A helical minibinder against a Spirosoma response regulator

The surface covered by the binder, on a response regulator from Spirosoma, consisted of a helix running from an acidic end through exposed hydrophobic side chains to a pair of lysines, together with a neighbouring loop and the start of another helix. The binder was a 76-residue miniprotein that lay across this surface mainly with its first and third helices.

Target sequence, possibly one domain of the protein: MAPVVPQQWIAFLDADEEDFIFWQFGFKKWGNATELHWFLSAETFLANVTEIKSKPKAMILDGIVPYGSEKAWLTTFLEHVCCQDIPIYLLSAQYNSKDKKDYLDLGAAEYLIKPNTAEELQHTVRQVMTCLNSWHKGI

Starting binder: MSPEEEERRRREYLRRKRSRFLASIINSVSEENGLSDSRVSFFFDLIAVVYSSDDDDERTFDIREVLKLLDDIDDN

Predicted starting complex, target first:
């Protein structure tokens, strides 16, 4: 029996590296040591993903610039071969019921609020992992 | 309020928010591992080191290094 593949990897798109560093810690500690790979922008991710041999198992979209482009990028990723069959999560600093509805209607897996404490980070990491572990196209 | 004062307040808010976030993580790891008061104090002093400069290029120690030290505790 081959050893268990050590981890799924998650694409984390954020213009702010400090946000990524907290999340990387959270997934290592509470997310089954799942690897996060950081991308400064959506364009950077797409430039790199054509050279990567394995697709990410999920995407987390946090600080996508320019402001207001999140819905367009979500739509783009949901239709892209690298990403069309994986859960895509949207992070927001503040709850907005219209944005939540719009993102979920477009096909986002979850609308999440950025954590600001260890408890919130742990909860959110576990929420992402629960959704990821149950994420399957119908059999 | 001037644009310069608004930006300064935003940077201060972000520093405080991230300092509190890092402190929350230190507390969580410390409670889980039963760290001594002196070890906890050491980690809290590191928050001041990490956020002692507004210029990221001038930092000699950052949050990745603090979190790596905390991660090493969990591996023991």
């Amino acid at each position: 029996m081959a050893p268990v593949v050590p981890q799924q990897w998650i694409a984390f798109l954020d213009a702010d590296e400090e946000d990524f560093i907290f999340w990387q810690f959270g997934f290592k500690k509470w997310g089954n040591a799942t690897e996060l790979h950081w991308f400064l922008s959506a364009e950077t991710f797409l430039a790199n993903v054509t050279e990567i041999k394995s697709k990410p198992k999920a995407m987390i979209l946090d600080g996508i610039v320019p402001y207001g482009s999140e819905k367009a990028w979500l739509t783009t990723f949901l239709e892209h071969v690298c990403c069309q069959d994986i859960p895509i999560y949207l992070l927001s600093a503040q709850y907005n019921s219209k944005d939540k509805k719009d993102y979920l209607d477009l096909g986002a897996a979850e609308y999440l609020i950025k954590p600001n404490t260890a408890e919130e980070l742990q909860h959110t990491v576990r929420q992402v992992m629960t959704c990821l572990n149950s994420w399957h196209k119908g059999i | 309020m001037s644009p310069e004062e608004e930006e300064r307040r935003r940077r201060e808010y972000l520093r405080r928010k991230r300092s509190r976030f890092l402190a929350s993580i230190i507390n969580s790891v410390s409670e889980e591992n039963g760290l001594s008061d002196s070890r906890v104090s050491f980690f809290f002093d590191l928050i001041a080191v990490v956020y002692s400069s507004d210029d990221d290029d001038e930092r000699t120690f950052d949050i990745r290094e603090v979190l790596k030290l905390l991660d090493d505790i969990d591996d023991n």

All structures and outcomes described here are model predictions, and none was checked by experiment. Each mutant was made from the running best and compared with it, and every mutation refers to the binder.

L67M was predicted to be helpful. In the third helix, leucine had rested on target I21, F22 and F25. Methionine kept the phenylalanines but let go of I21, while binder Y51 gained a hydrogen bond to target E18 and binder D71 settled against target F25. The flexible, unbranched side chain may have let the binder seat itself better. This mutant became the running best.

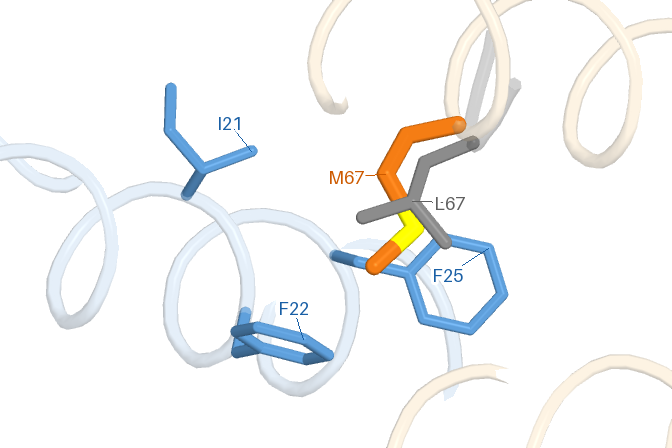
L67M beside target I21, F22 and F25, with the old side chain in gray, the new one in orange and target residues in blue. Each close-up shows one of several predicted models, with close polar atoms joined by dashes; a bond that most other predictions lack is treated as absent in the text.

The pair R18Y/D71Y came out as harmless, with no clear gain. R18, in the first helix, had formed salt bridges with target D16, E18 and D19 and lain against F22. Tyrosine touched the same residues, hydrogen bonding to the aspartates. Binder Y71 traded a salt bridge with target K28 for a hydrogen bond to the backbone of F25, and binder K17 came near the like charge of target K114. Gains and losses may have cancelled, and the running best stayed.

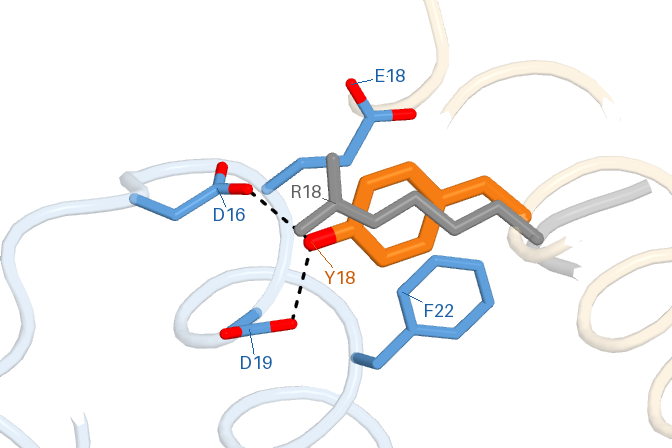
R18Y with target D16, E18, D19 and F22.

For R18K/Y51K, the prediction was harmful. Lysine at 18 kept the salt bridges to target D16 and E18 but missed D19, and lysine at 51, in the second helix, gave up the tyrosine's hydrogen bond to target E18 without finding a steady partner. Either loss could have been responsible, and a new salt bridge from binder D75 to target K28 did not compensate.

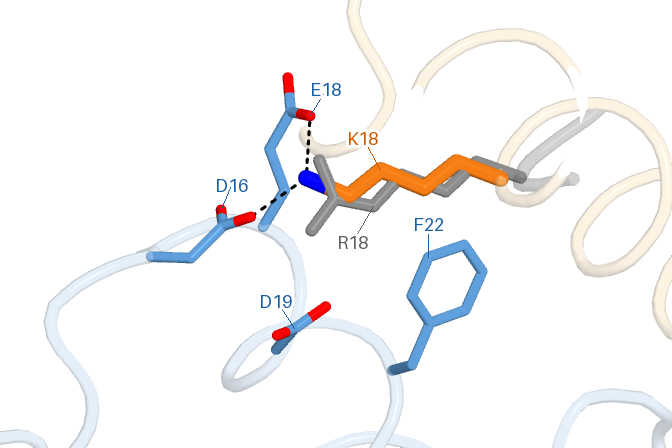
R18K with target D16, E18, D19 and F22.

R18Q on its own was predicted to be harmful. Glutamine merely leaned on target E18, without the salt bridges or the contact with F22. Since uncharged tyrosine had been tolerated in a double mutant, reaching across the whole acidic cluster may have mattered as much as charge.

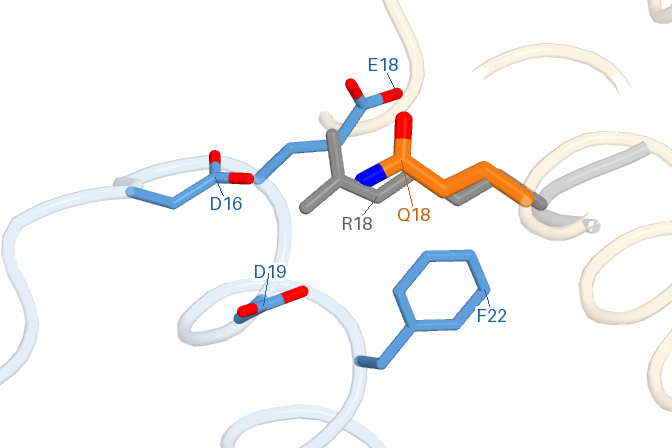
R18Q with target D16, E18, D19 and F22.

The mutation L22I was judged very harmful. Both isomers touched target F22 from the first helix, and binder D75 gained a salt bridge to target K28, so the contacts did not explain the result. Isoleucine branches next to the backbone, which may have suited this helical position poorly.

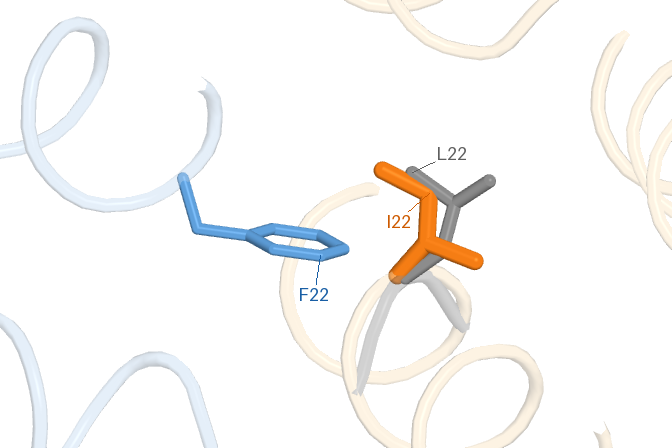
L22I next to target F22.

F21W proved very harmful in the model. The first-helix phenylalanine had nestled among target F22, P115, N116, T117 and L121, where the loop met the helices. With tryptophan, the binder could not be placed with confidence. The larger ring was probably too bulky for this niche.

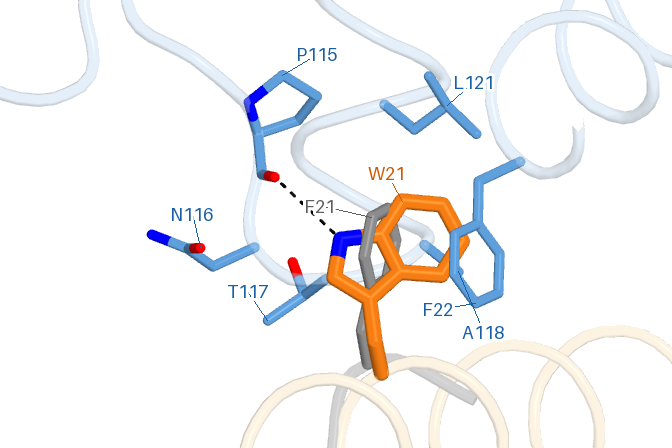
F21W among target F22, P115, N116, T117, A118 and L121.

Together, I63Y/D71S were predicted to be strongly harmful. In the third helix, I63 had covered target E18, I21 and F22; tyrosine hydrogen bonded to the backbone of E18 but left F22. Serine at 71 reduced the salt bridge with target K28 to a hydrogen bond, although binder D75 paired with that lysine. A poor fit of the large polar ring was a plausible cause, but the mutations were not separated.

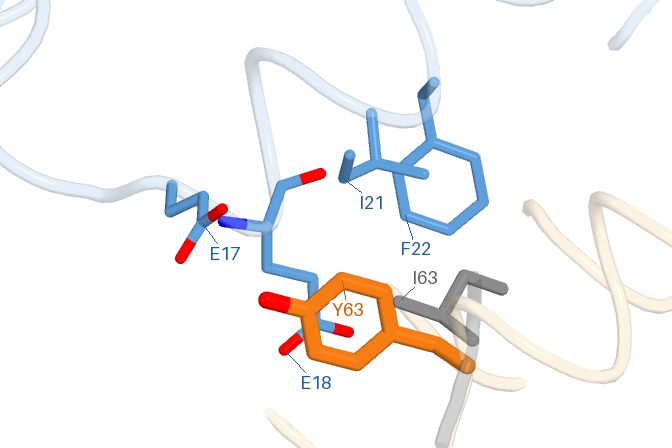
I63Y with target E17, E18, I21 and F22.

L70F was also expected to be very harmful. The third-helix leucine had only grazed target F25, and phenylalanine pressed against it properly. However, binder I63 lost target F22 and binder D71 lost target F25, while binder T60 met target E17. The added bulk seemed to buy a local contact by shifting the rest of the helix.

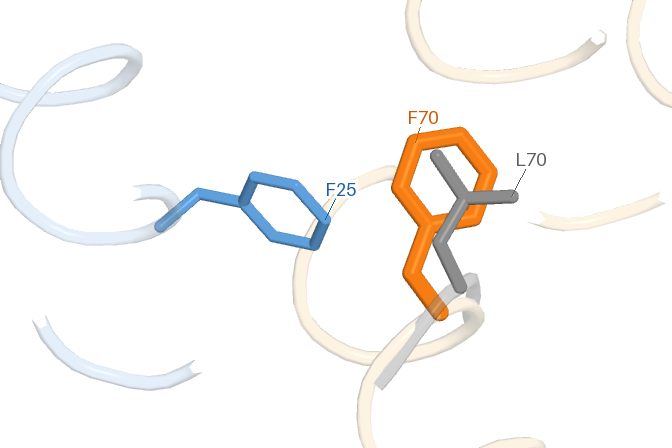
L70F next to target F25.

The model found S24V very harmful. This first-helix serine had sat against target T117 and hydrogen bonded to the backbone of A118. Valine, bulkier and without a hydroxyl, left no reliable model of the complex. A small polar side chain was probably needed so close to the target's backbone.

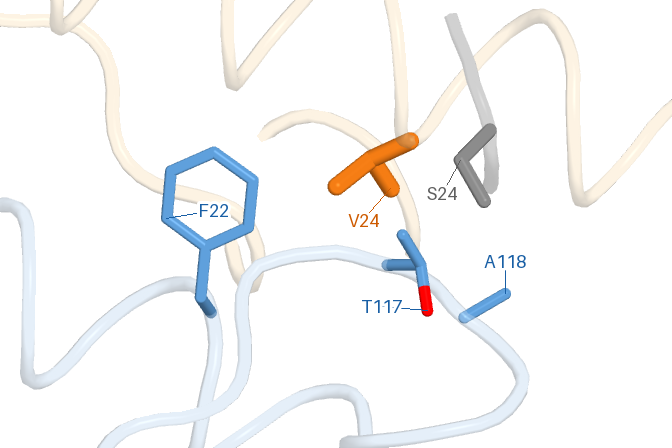
S24V, laid onto the earlier design's pose, with target F22, T117 and A118.

I25L/S28R was predicted to be harmless but no better. Leucine preserved the isoleucine's contacts with target F22, F25 and A118. A helical turn further on, serine had hardly reached target W30 and A118, whereas arginine lay along both and hydrogen bonded to Q122. The wider footprint brought no net benefit, and the pair was not kept.

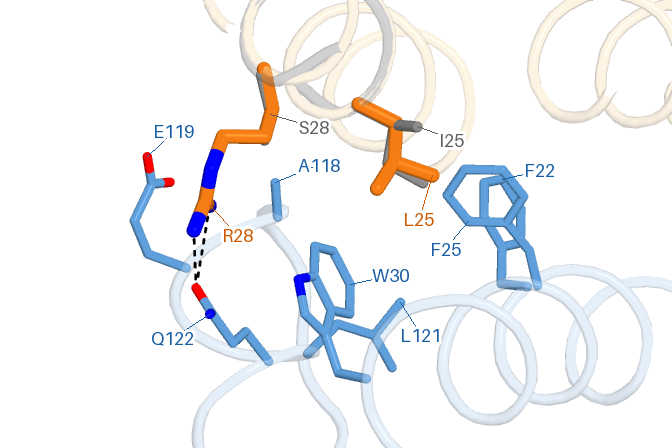
I25L/S28R with target residues including F22, F25, W30, A118 and Q122.

K17M made no clear difference to the prediction. The first-helix lysine had rested on target N116, which methionine only brushed. That contact apparently contributed little, and lysine stayed.

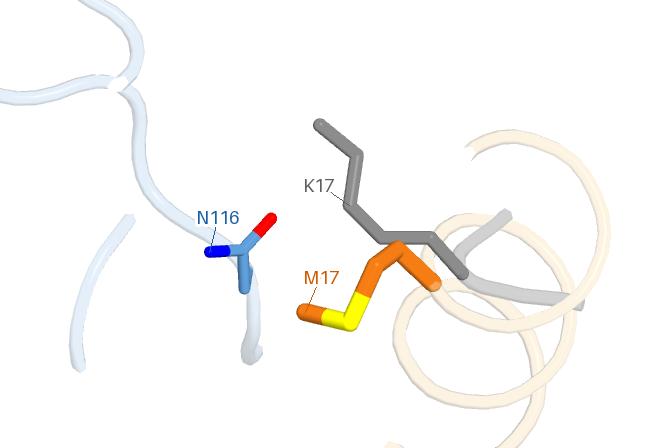
K17M next to target N116.

With L22P, the computed effect was severely harmful. In place of leucine's contact with target F22, there was no dependable binding arrangement at all. Proline cannot donate a backbone hydrogen bond and likely disrupted the first helix among its interface residues.

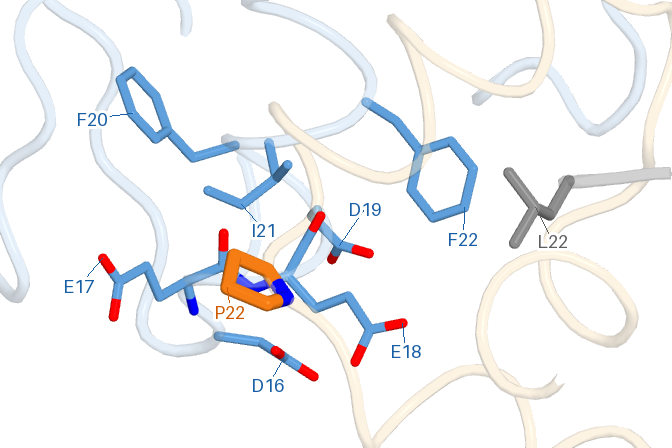
L22P, laid onto the earlier design's pose, with target residues D16 through F22.

K17L/I25L was predicted to be harmful. Leucine at 17 still touched target N116, and leucine at 25 still touched target F22, F25 and A118, so the contacts offered no explanation. I25L had been tolerated alongside S28R, but the arginine could have masked a cost, leaving the cause unassigned.

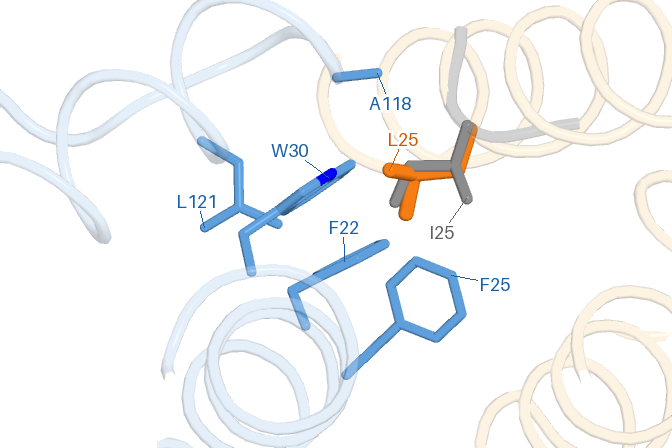
I25L with target F22, F25, W30, A118 and L121.

The combination F21R/R64N emerged as very harmful. It removed the phenylalanine from its niche along with a third-helix arginine that had paired with target E17 and lain on I21. The resulting complex was too uncertain to interpret. Placing a charge beside target F22 and L121 was a likely problem, though R64N may have contributed.

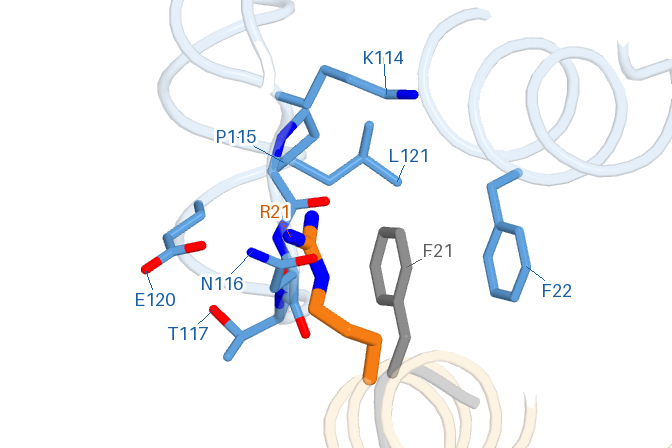
F21R, laid onto the earlier design's pose, with target residues including F22, P115, N116, T117 and L121.

A very harmful effect was predicted for F21T/R64V. Threonine touched target F22 and hydrogen bonded to the backbone of N116, but fell short of P115, T117 and L121. Valine kept target I21 without the salt bridge to E17. Binder Y51 also lost its bond to target E18, and binder I63 left target F22. An underfilled niche could have accounted for much of the harm.

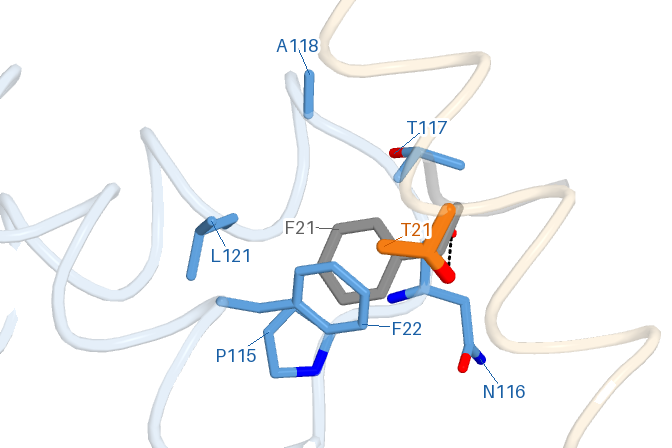
F21T among target F22, P115, N116, T117, A118 and L121.

R64Q/D71Y was predicted to be helpful. Glutamine stayed on target I21, and tyrosine lay against target F25 and K28, hydrogen bonding to the backbone of F25. The salt bridges to target E17 and K28 were both given up. The third helix appeared to resettle, with binder R59 against target E18, binder T60 against target E17 and I21, and binder I63 off target F22. Close packing may have been worth more than exposed ion pairs, though neither mutation was tested alone. Both were carried into the new running best.

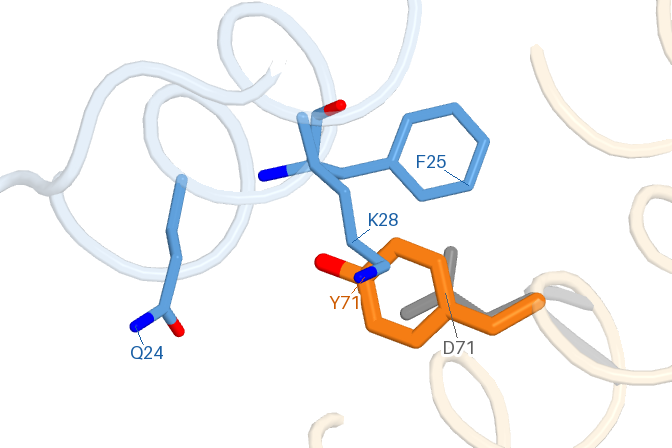
D71Y with target Q24, F25 and K28.

T60P was calculated to be very harmful. Threonine had leaned on target E17 and I21, whereas proline made no lasting contact. Binder I63 regained target F22, but binder R59 stopped packing on target E18, and binder D56 drew near that glutamate's like charge. Proline probably distorted the early part of the third helix.

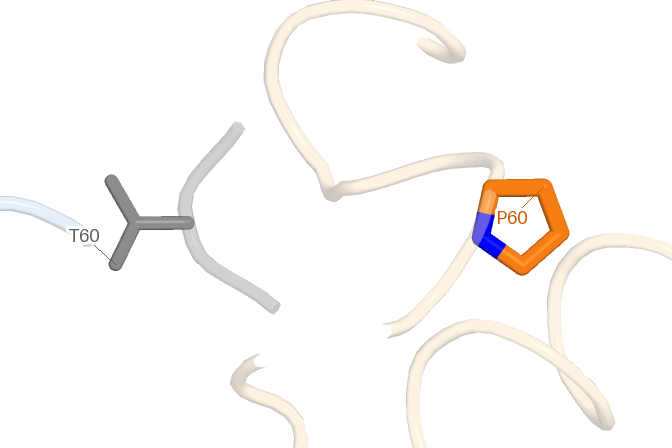
T60P, with the old binder laid onto the new pose and no target residue close enough to be drawn.

For F21V/I25M, the model again indicated a very harmful change. Valine reached only target F22 and N116, and methionine kept target F22 while abandoning F25 and A118. Binder Y51 lost its bond to target E18, and binder T60 left target I21. Both mutations thinned the hydrophobic centre of the interface, which plausibly loosened its edges too.

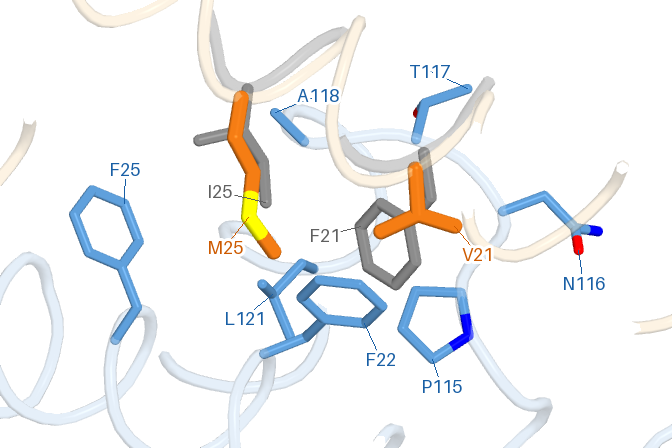
F21V/I25M with target residues including F22, F25, P115, N116, A118 and L121.

I63L was predicted to be helpful. Isoleucine had by then been touching only target E18 and I21. Leucine held both and recovered F22, although binder M67 gave up a contact with target I21. Moving the branch away from the backbone probably improved the reach toward the aromatic ring while also suiting the helix. This mutant became the running best.

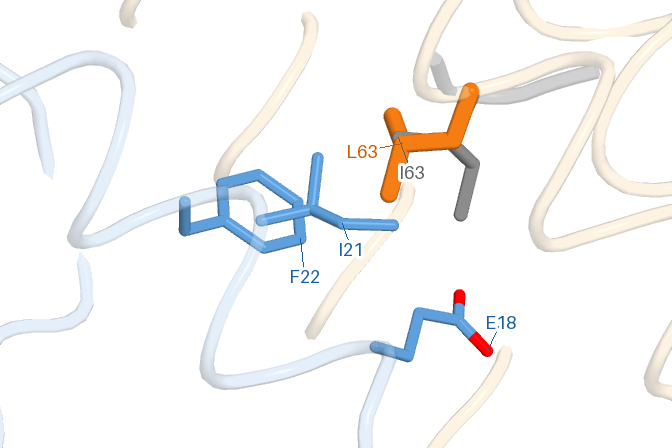
I63L with target E18, I21 and F22.

The best design overall carried I63L/R64Q/M67 in the third helix together with Y71, the result of the mutations L67M, R64Q/D71Y and I63L. It was predicted to be far better than the start, with a confidently modelled interface.

Final binder: MSPEEEERRRREYLRRKRSRFLASIINSVSEENGLSDSRVSFFFDLIAVVYSSDDDDERTFDLQEVMKLLYDIDDN

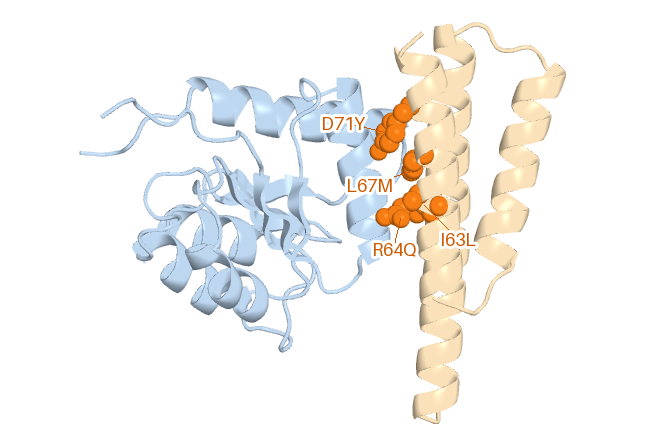
The final complex, with the target in pale blue, the binder in pale orange and side chains that differ from the start as orange spheres.

The predictions favored a binder that closely covered the target's I21, F22 and F25 and filled the niche beside P115 and L121. On the binder's first helix, this meant phenylalanine at 21, leucine at 22, an aliphatic residue such as isoleucine at 25, and serine at 24 to meet the backbone of target A118. Position 18 favored a side chain able to span the target's acidic cluster, with arginine the safest choice.

On the third helix, the predictions favored leucine at 63, methionine at 67, and glutamine at 64 combined with tyrosine at 71. Binder Y51 and R59 stayed engaged with target E18, and binder E32 and D74 with target K29. The changes to avoid were proline in the interface helices, branching next to the backbone at 22 or 24, a larger, smaller or charged residue at 21, and aromatic bulk at 70 and perhaps 63. Throughout, the fit of the hydrophobic centre seemed to matter more than extra contacts at the rim.